Mutating a minibinder against a DUF7448 domain-containing protein

The target is a DUF7448 domain-containing protein, or possibly one domain of it.

Target sequence: MANIDVLVGKTLTKIGGDREYELYFYTDDGECYRMYHDQCCCETVSIEDICGDLDDMIGAPIQLAEEVSESGDDGEWGGTFTWTFYKFATAKGYVTIRWYGSSNGHYSESVEFERWEAAE

Starting minibinder: RIRRLIRRIRRRAAGMPKMLRKFLEVHVRLLEELLGAGSSAEKRKAIKSIKIVLADFRRFSERERRRMADLIREIREVVREAEQ

A model of the two together, with the target as the first chain:
Amino acid sequence: MANIDVLVGKTLTKIGGDREYELYFYTDDGECYRMYHDQCCCETVSIEDICGDLDDMIGAPIQLAEEVSESGDDGEWGGTFTWTFYKFATAKGYVTIRWYGSSNGHYSESVEFERWEAAE
Amino acid sequence: RIRRLIRRIRRRAAGMPKMLRKFLEVHVRLLEELLGAGSSAEKRKAIKSIKIVLADFRRFSERERRRMADLIREIREVVREAEQ
Repeated sequence: MANIDVLVGKTLTKIGGDREYELYFYTDDGECYRMYHDQCCCETVSIEDICGDLDDMIGAPIQLAEEVSESGDDGEWGGTFTWTFYKFATAKGYVTIRWYGSSNGHYSESVEFERWEAAE
Repeated sequence: RIRRLIRRIRRRAAGMPKMLRKFLEVHVRLLEELLGAGSSAEKRKAIKSIKIVLADFRRFSERERRRMADLIREIREVVREAEQ
């Protein structure tokens, strides 16, 4: 596991993934980081919204990378939800990525971020 | 009130350096989400998103903050009213 702030000071060359279930962040020093949900069973976790232009995170050093999350109950059937927000900034722009996870309260709704051994 | 604030932000942002403009445009997008919220859950989500983005205002230089200060104040007021 890595903290999202490891990206601060790095310059991305590419952002990959489907922009719904996973993102890959490729750095100009040859590293790759994956943002995804490690599926446990019966939860639903995906990217709900990307605000701003992700391409603004490419080609300039990242000045800001933070994660903020909040969880709660729907209250009716014992279900739960988690919002996970990522905020990024470079000199080119400002972008947020909002993940939404839900379950019956018994499964992880978290977003993982980790260094990834991508094929060349 | 929200519509008027959105128009004002768009006008002011057009004359600003790219980073400031992009930061303010994210607020516009989230204010539109708040304006269109049809349920308590949608409203809470929009409000939380705006607050999370507002927290980054302190990361700008003093000069940059001065250019946006009145707009940021109005956004905070709209959010506070929406919470009530």

Every structure here is modelled, and each effect on binding is a computed judgement of the modelled interface, not a measurement.

What does R29→H do in the binder's second helix, where the arginine forms a salt bridge with target D49 and rests against target C51? It is expected to enhance affinity. H29 hydrogen bonds to D49 and packs against both D49 and C51, so a compact polar ring may fit this stretch of strand better than a long, flexible chain. This variant replaces the starting design as the reference, the best design so far, on which each new trial is built.

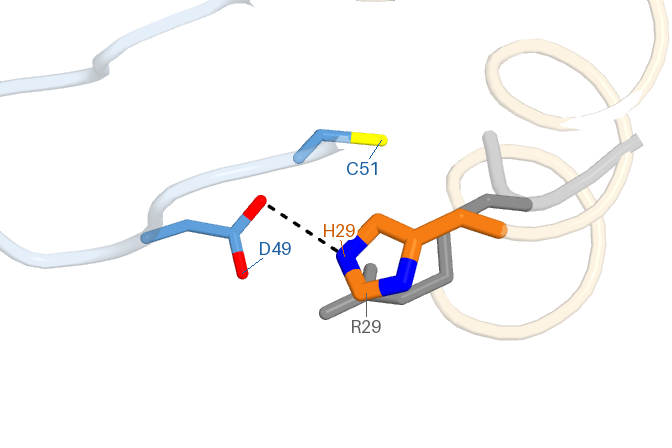
R29→H beside target D49 and C51, with the old side chain in gray, the new one in orange and target residues in blue. Dashes in these pictures mark polar contacts in a single prediction; a bond that most other predictions lack is treated as absent in the text.

Binder F23, also in helix 2, lies against target Y94, so what follows from F23→I? The variant is far inferior by the score, and F23 stays. I23 still reaches Y94, so the contacts alone do not explain the drop. Perhaps a small branched side chain cannot match the broad face of an aromatic ring.

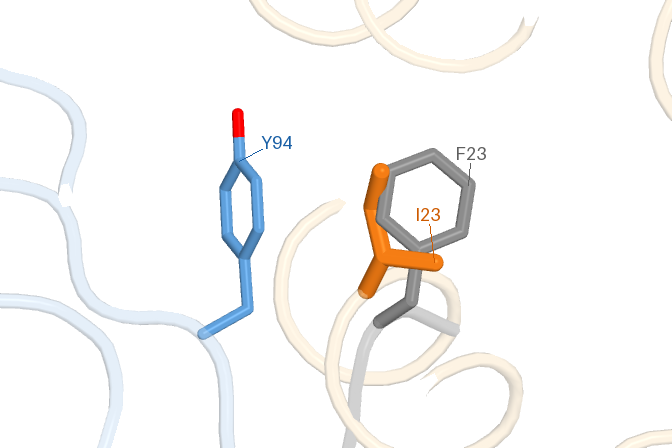
F23→I beside target Y94.

How does D56→Y fare in binder helix 3, where the aspartate makes a salt bridge with target K87 and a hydrogen bond with target Y94, while lying near the like-charged E66? It is expected to reduce affinity sharply and is set aside. No reliable binding arrangement emerges. Tyrosine is bulkier and cannot pair with K87 by charge, either of which could be responsible.

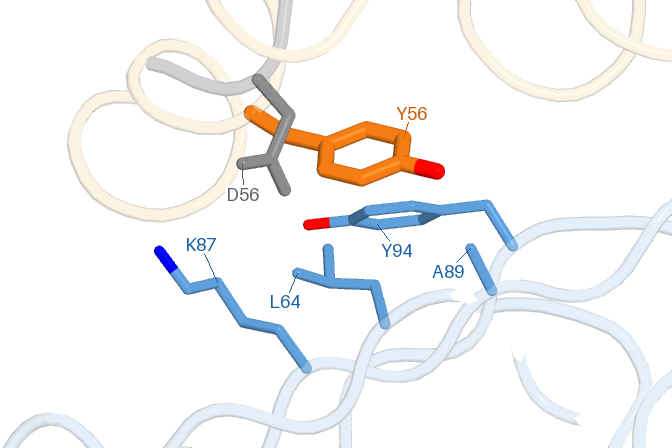
D56→Y among target L64, K87, A89 and Y94.

What happens with V26→Y, at a helix 2 position that nestles against target C51 and Y94? By the score, the result is much inferior to the reference. The model cannot place this binder with confidence, plausibly because a space that suits valine has no room for a large ring.

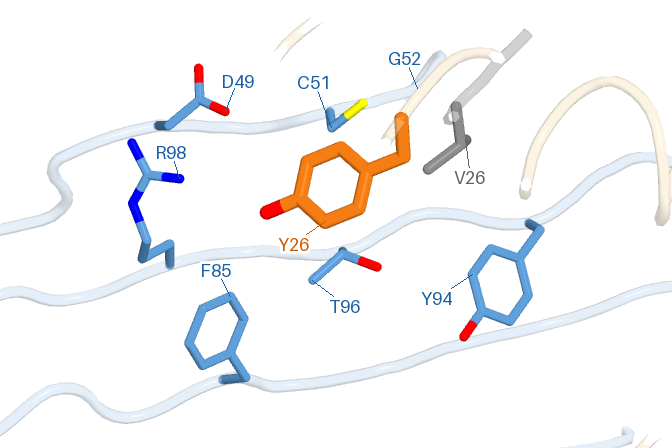
V26→Y with target residues including C51, F85, Y94 and T96.

In the reference, binder E33 of helix 2 forms a salt bridge with target R98 and sits near the like-charged D49; what is the effect of E33→W? A large reduction in affinity is expected, so E33 remains. The modelled complex becomes uncertain. Tryptophan gives up the charge pairing and brings a bulky ring to a charged patch, and both probably count against it.

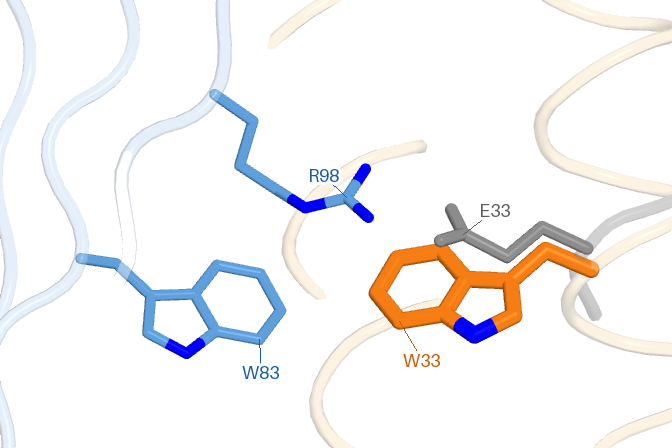
E33→W near target W83 and R98.

How does H29→W compare, given that the binder's histidine hydrogen bonds to target D49 and packs on D49 and C51? It is inferior by the score, and the histidine is retained. W29 keeps the hydrogen bond and the contact with C51 but no longer packs on D49. The smaller ring seems to sit more snugly here.

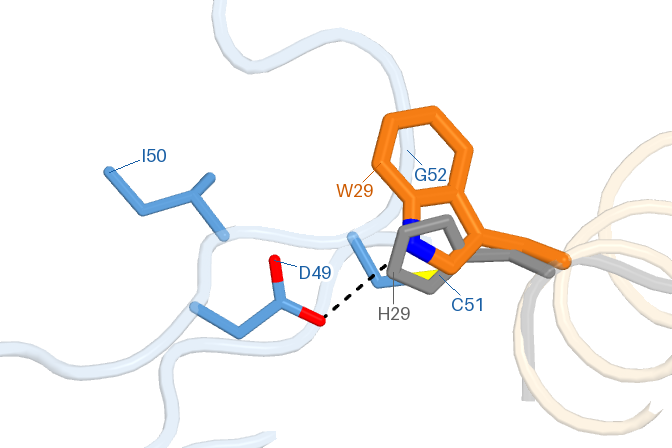
H29→W beside target D49, I50, C51 and G52.

What comes of R44→L/K45→N/V53→L/D56→A, all in binder helix 3? In the reference, R44 grazes target W83, and K45 pairs with target E48 while lying against W83 and R98. V53 touches Y94, and D56 bonds to K87 and Y94. The combination is expected to reduce affinity greatly and is discarded. It yields no trustworthy pose. Removing two salt bridges is a likely cause, though the trial cannot separate the four mutations.

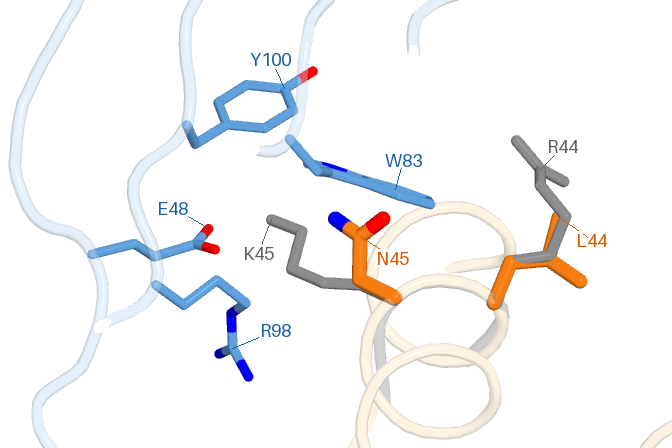
K45→N and R44→L laid onto the reference pose, near target E48, W83, R98 and Y100.

What about K18→R/F23→M/V26→E/D56→K? In the binder, K18 of helix 2 leans on target K92, F23 and V26 cover Y94, V26 also meets C51, and D56 pairs with K87. This variant is far inferior by the score and is not kept. Its position on the target is unresolved. A lysine facing K87 and a glutamate in a largely nonpolar contact both look unfavorable, but no single mutation can be blamed.

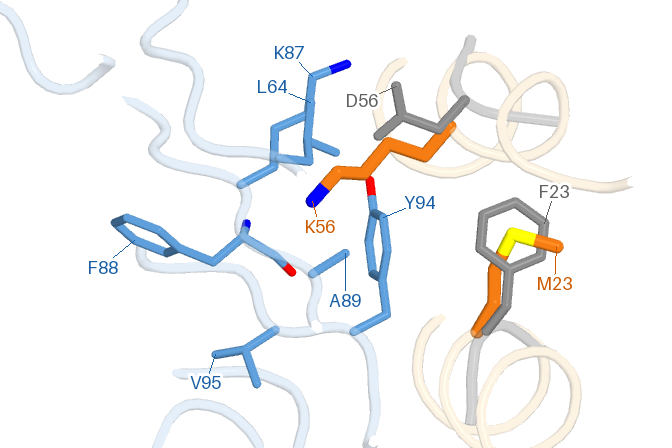
D56→K and F23→M laid onto the reference pose, with target residues including L64, K87 and Y94.

Binder V53 packs on target Y94 from helix 3, so how does V53→H turn out? Affinity is expected to fall steeply, and the valine stays. With no dependable pose to inspect, the reason is an inference: a larger, polar ring may disrupt the close nonpolar packing around Y94.

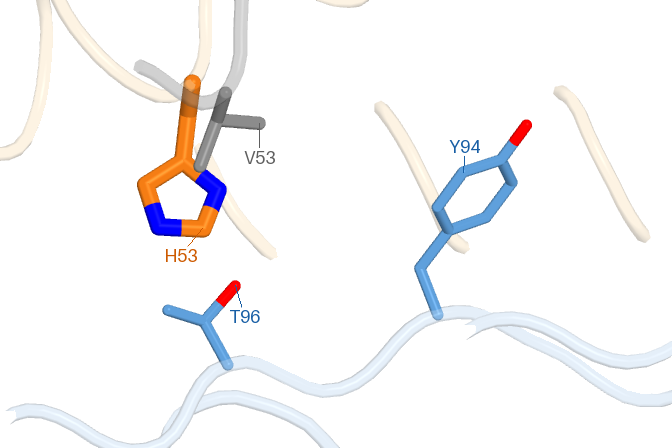
V53→H beside target Y94 and T96.

How does the binder respond to V26→A/H29→F/E33→Q/D56→M? The old residues supply, in order, packing on target C51 and Y94, a hydrogen bond to D49, and salt bridges to R98 and K87. The score marks the variant as much inferior, leaving the reference in place. The model finds no convincing way to dock it. Less packing and the loss of three polar interactions may add up, in unknown proportions.

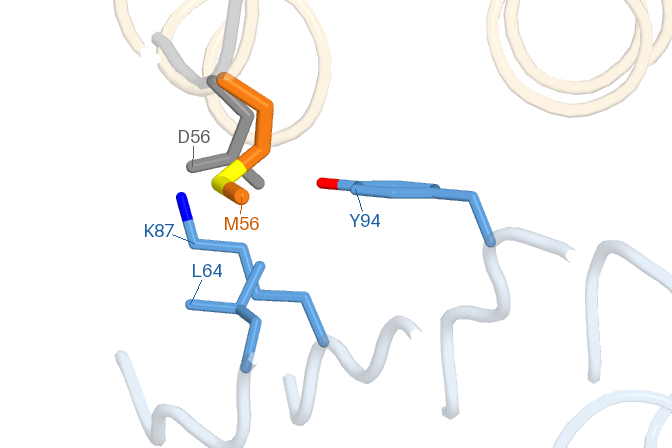
D56→M laid onto the reference pose, near target L64, K87 and Y94.

What does the charge reversal E33→K do, where the binder's glutamate pairs with target R98 and lies close to target D49? It is expected to reduce affinity and is not adopted. K33 forms a salt bridge with D49 but now puts a positive charge near R98. Each residue thus has one attractive and one repulsive neighbor, and pairing with R98 appears to be worth more.

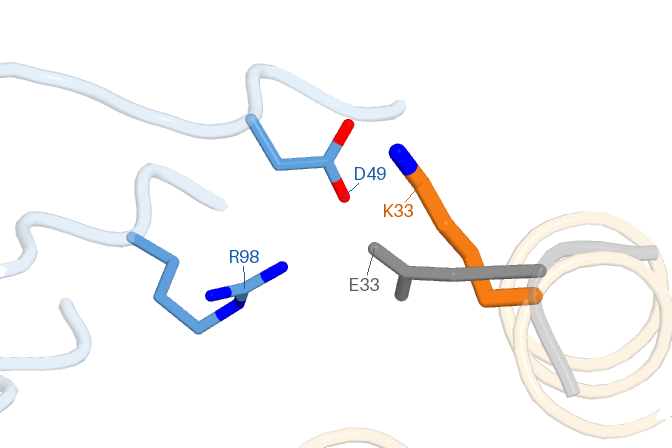
E33→K with target D49 and R98.

Binder R44 only brushes target W83; what does R44→F change? The variant is about level with the reference by the score, and R44 is kept. F44 does pack on W83, but binder K48 stops packing on target E70. The gain and loss may cancel, or this position may simply contribute little.

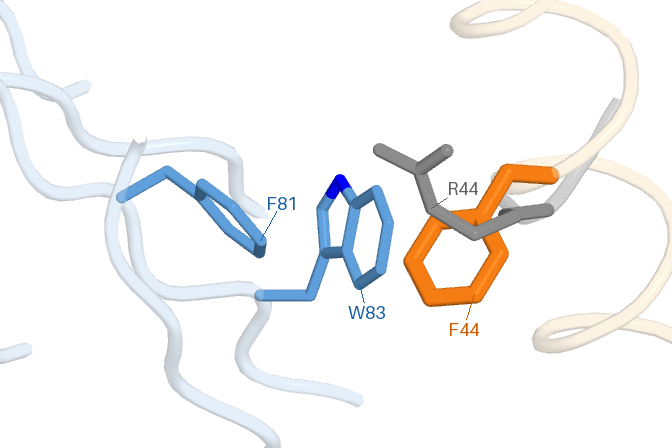
R44→F near target F81 and W83.

What does K18→R do alone, at a position where the binder's lysine rests on target K92? The variant is superior by the score and becomes the reference. R18 makes a salt bridge with the target's D56, a helix residue distinct from the binder's D56, and hydrogen bonds to the backbone of the K92 loop. Arginine's broad, forked tip probably lets it serve both partners. This mutation was also in an earlier set of four, whose poor showing therefore likely came from the others.

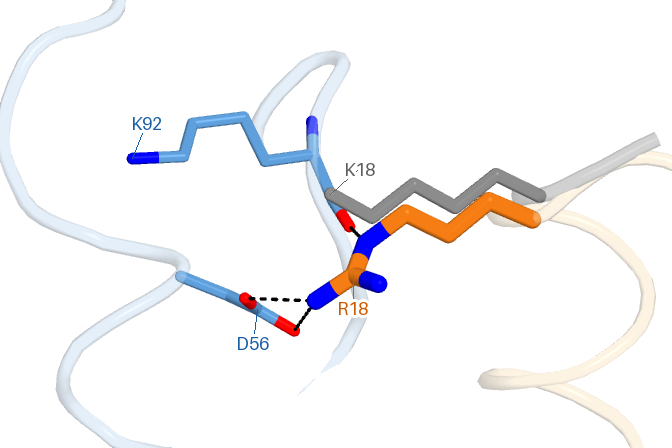
K18→R with target D56 and K92.

How does M16→F/K48→L/S49→N/R63→E fare? Binder M16, in a loop, and R63, in helix 4, make no steady contact with the target. In helix 3, K48 pairs with target E70, while S49 packs on F85 and hydrogen bonds to R98. Together the mutations are expected to enhance affinity, and all four pass into the new reference. L48 packs on W83, N49 keeps both of the serine's contacts, and F16 and E63 still have no steady partner. Binder R44 takes over the salt bridge to E70, while K45 loses its packing on E48. Covering W83 while keeping E70 paired could explain the gain, but no mutation is tested alone.

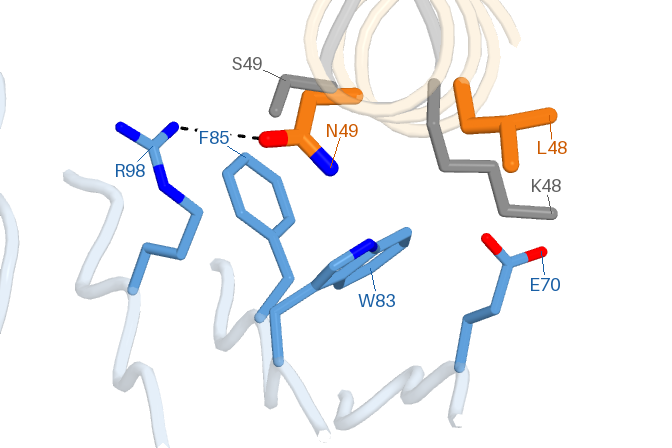
S49→N and K48→L among target E70, W83, F85 and R98.

What is the result of F23→L/V26→I/K45→R/N49→D? Binder F23 and V26 sit on target Y94, with V26 also on C51; K45 pairs with E48, and N49 meets F85 and R98. The variant is far inferior by the score and goes no further. Although each swap is chemically conservative, no credible complex is predicted. Losing the ring at 23 would echo F23→I, but the other three may contribute.

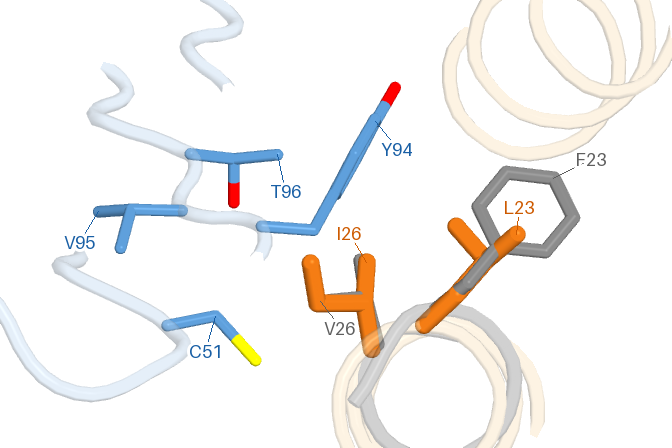
V26→I and F23→L laid onto the reference pose, near target C51, Y94, V95 and T96.

And R18→M/H29→F/L48→N/V53→M? Here binder R18 engages target D56 and K92, H29 bonds to D49, L48 rests on W83, and V53 now packs on F85 as well as Y94. The set is expected to reduce affinity substantially, so the reference stands. Where this binder would sit is unclear. Methionine and phenylalanine cannot replace the polar bonds at 18 and 29, and the other two mutations alter nonpolar packing, so several causes are possible.

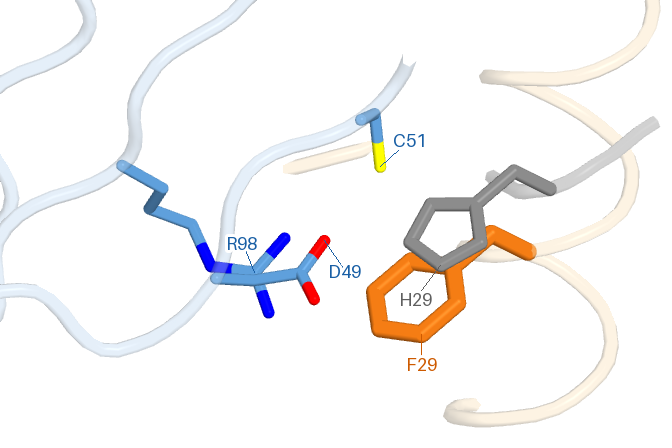
H29→F near target D49, C51 and R98.

What does E33→I do to the binder, whose glutamate still pairs with target R98 next to D49? By the score it is much inferior, and E33 stays. I33 makes only glancing contact with either residue. Elsewhere, binder R18, R44 and K45 gain packing on target K92, W83 and E48 respectively, and V53 loses F85. The added packing apparently cannot replace a salt bridge. This may also be why lysine, which finds a charged partner, costs less than isoleucine or tryptophan.

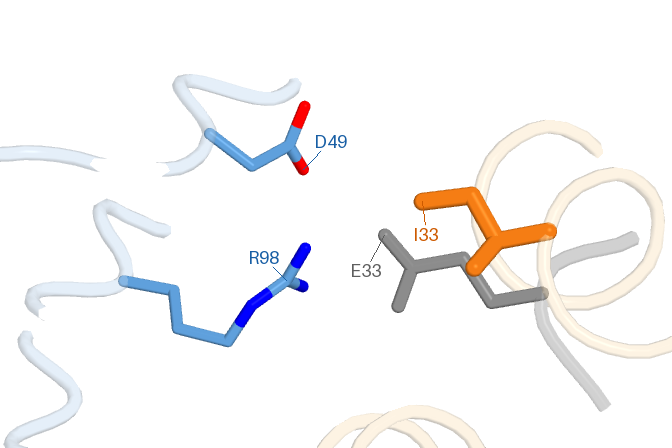
E33→I with target D49 and R98.

What follows from R18→Y/R44→N/N49→R/D56→N? Binder R18, R44 and D56 form salt bridges with target D56, E70 and K87 respectively, and N49 hydrogen bonds to target R98. The expected reduction in affinity is large, and the variant is dropped. The prediction settles on no firm pose. Three charge pairs are removed and an arginine is placed by R98, all plausible costs that cannot be told apart here.

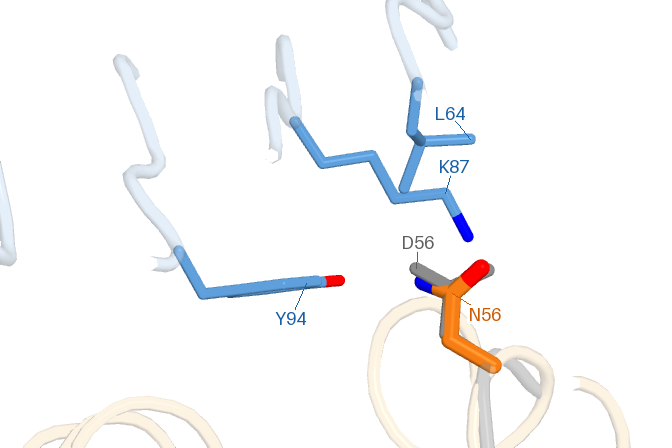
D56→N laid onto the reference pose, near target L64, K87 and Y94.

The best design overall carries M16→F/K18→R/R29→H/K48→L/S49→N/R63→E. It is far superior to the starting design by the score, and its interface is predicted with confidence.

Final minibinder: RIRRLIRRIRRRAAGFPRMLRKFLEVHVHLLEELLGAGSSAEKRKAILNIKIVLADFRRFSEEERRRMADLIREIREVVREAEQ

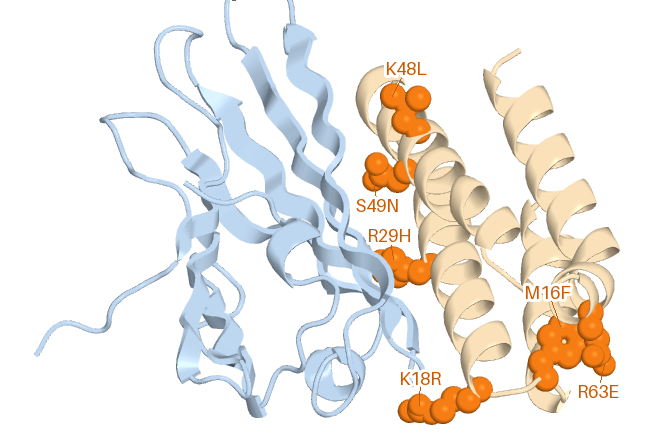
The final complex, with the target in pale blue, the binder in pale orange and side chains that differ from the start as orange spheres.

For this target, the predictions favor two binder helices laid across its strands, with closely fitted nonpolar side chains around target Y94, C51 and F85. That means an aromatic ring at binder position 23 and small valines at 26 and 53. Binder M19 and I52 add packing, though neither was varied.

Around this core, the predictions favor matched polar partners: binder R18 for target D56 and the K92 backbone, a compact H29 for D49, E33 for R98, and the binder's D56 for K87 and Y94. Binder L48 on target W83 and N49 by F85 and R98 are supported only as part of a group. Binder K22, K45 and R59 make further salt bridges whose separate worth is untested, while position 44 appears more tolerant.

The predictions argue against large rings at binder positions 26 and 53, isoleucine at 23, tryptophan at 29, and giving up the acid at 33 or 56, even though each acid has a like-charged neighbor on the target.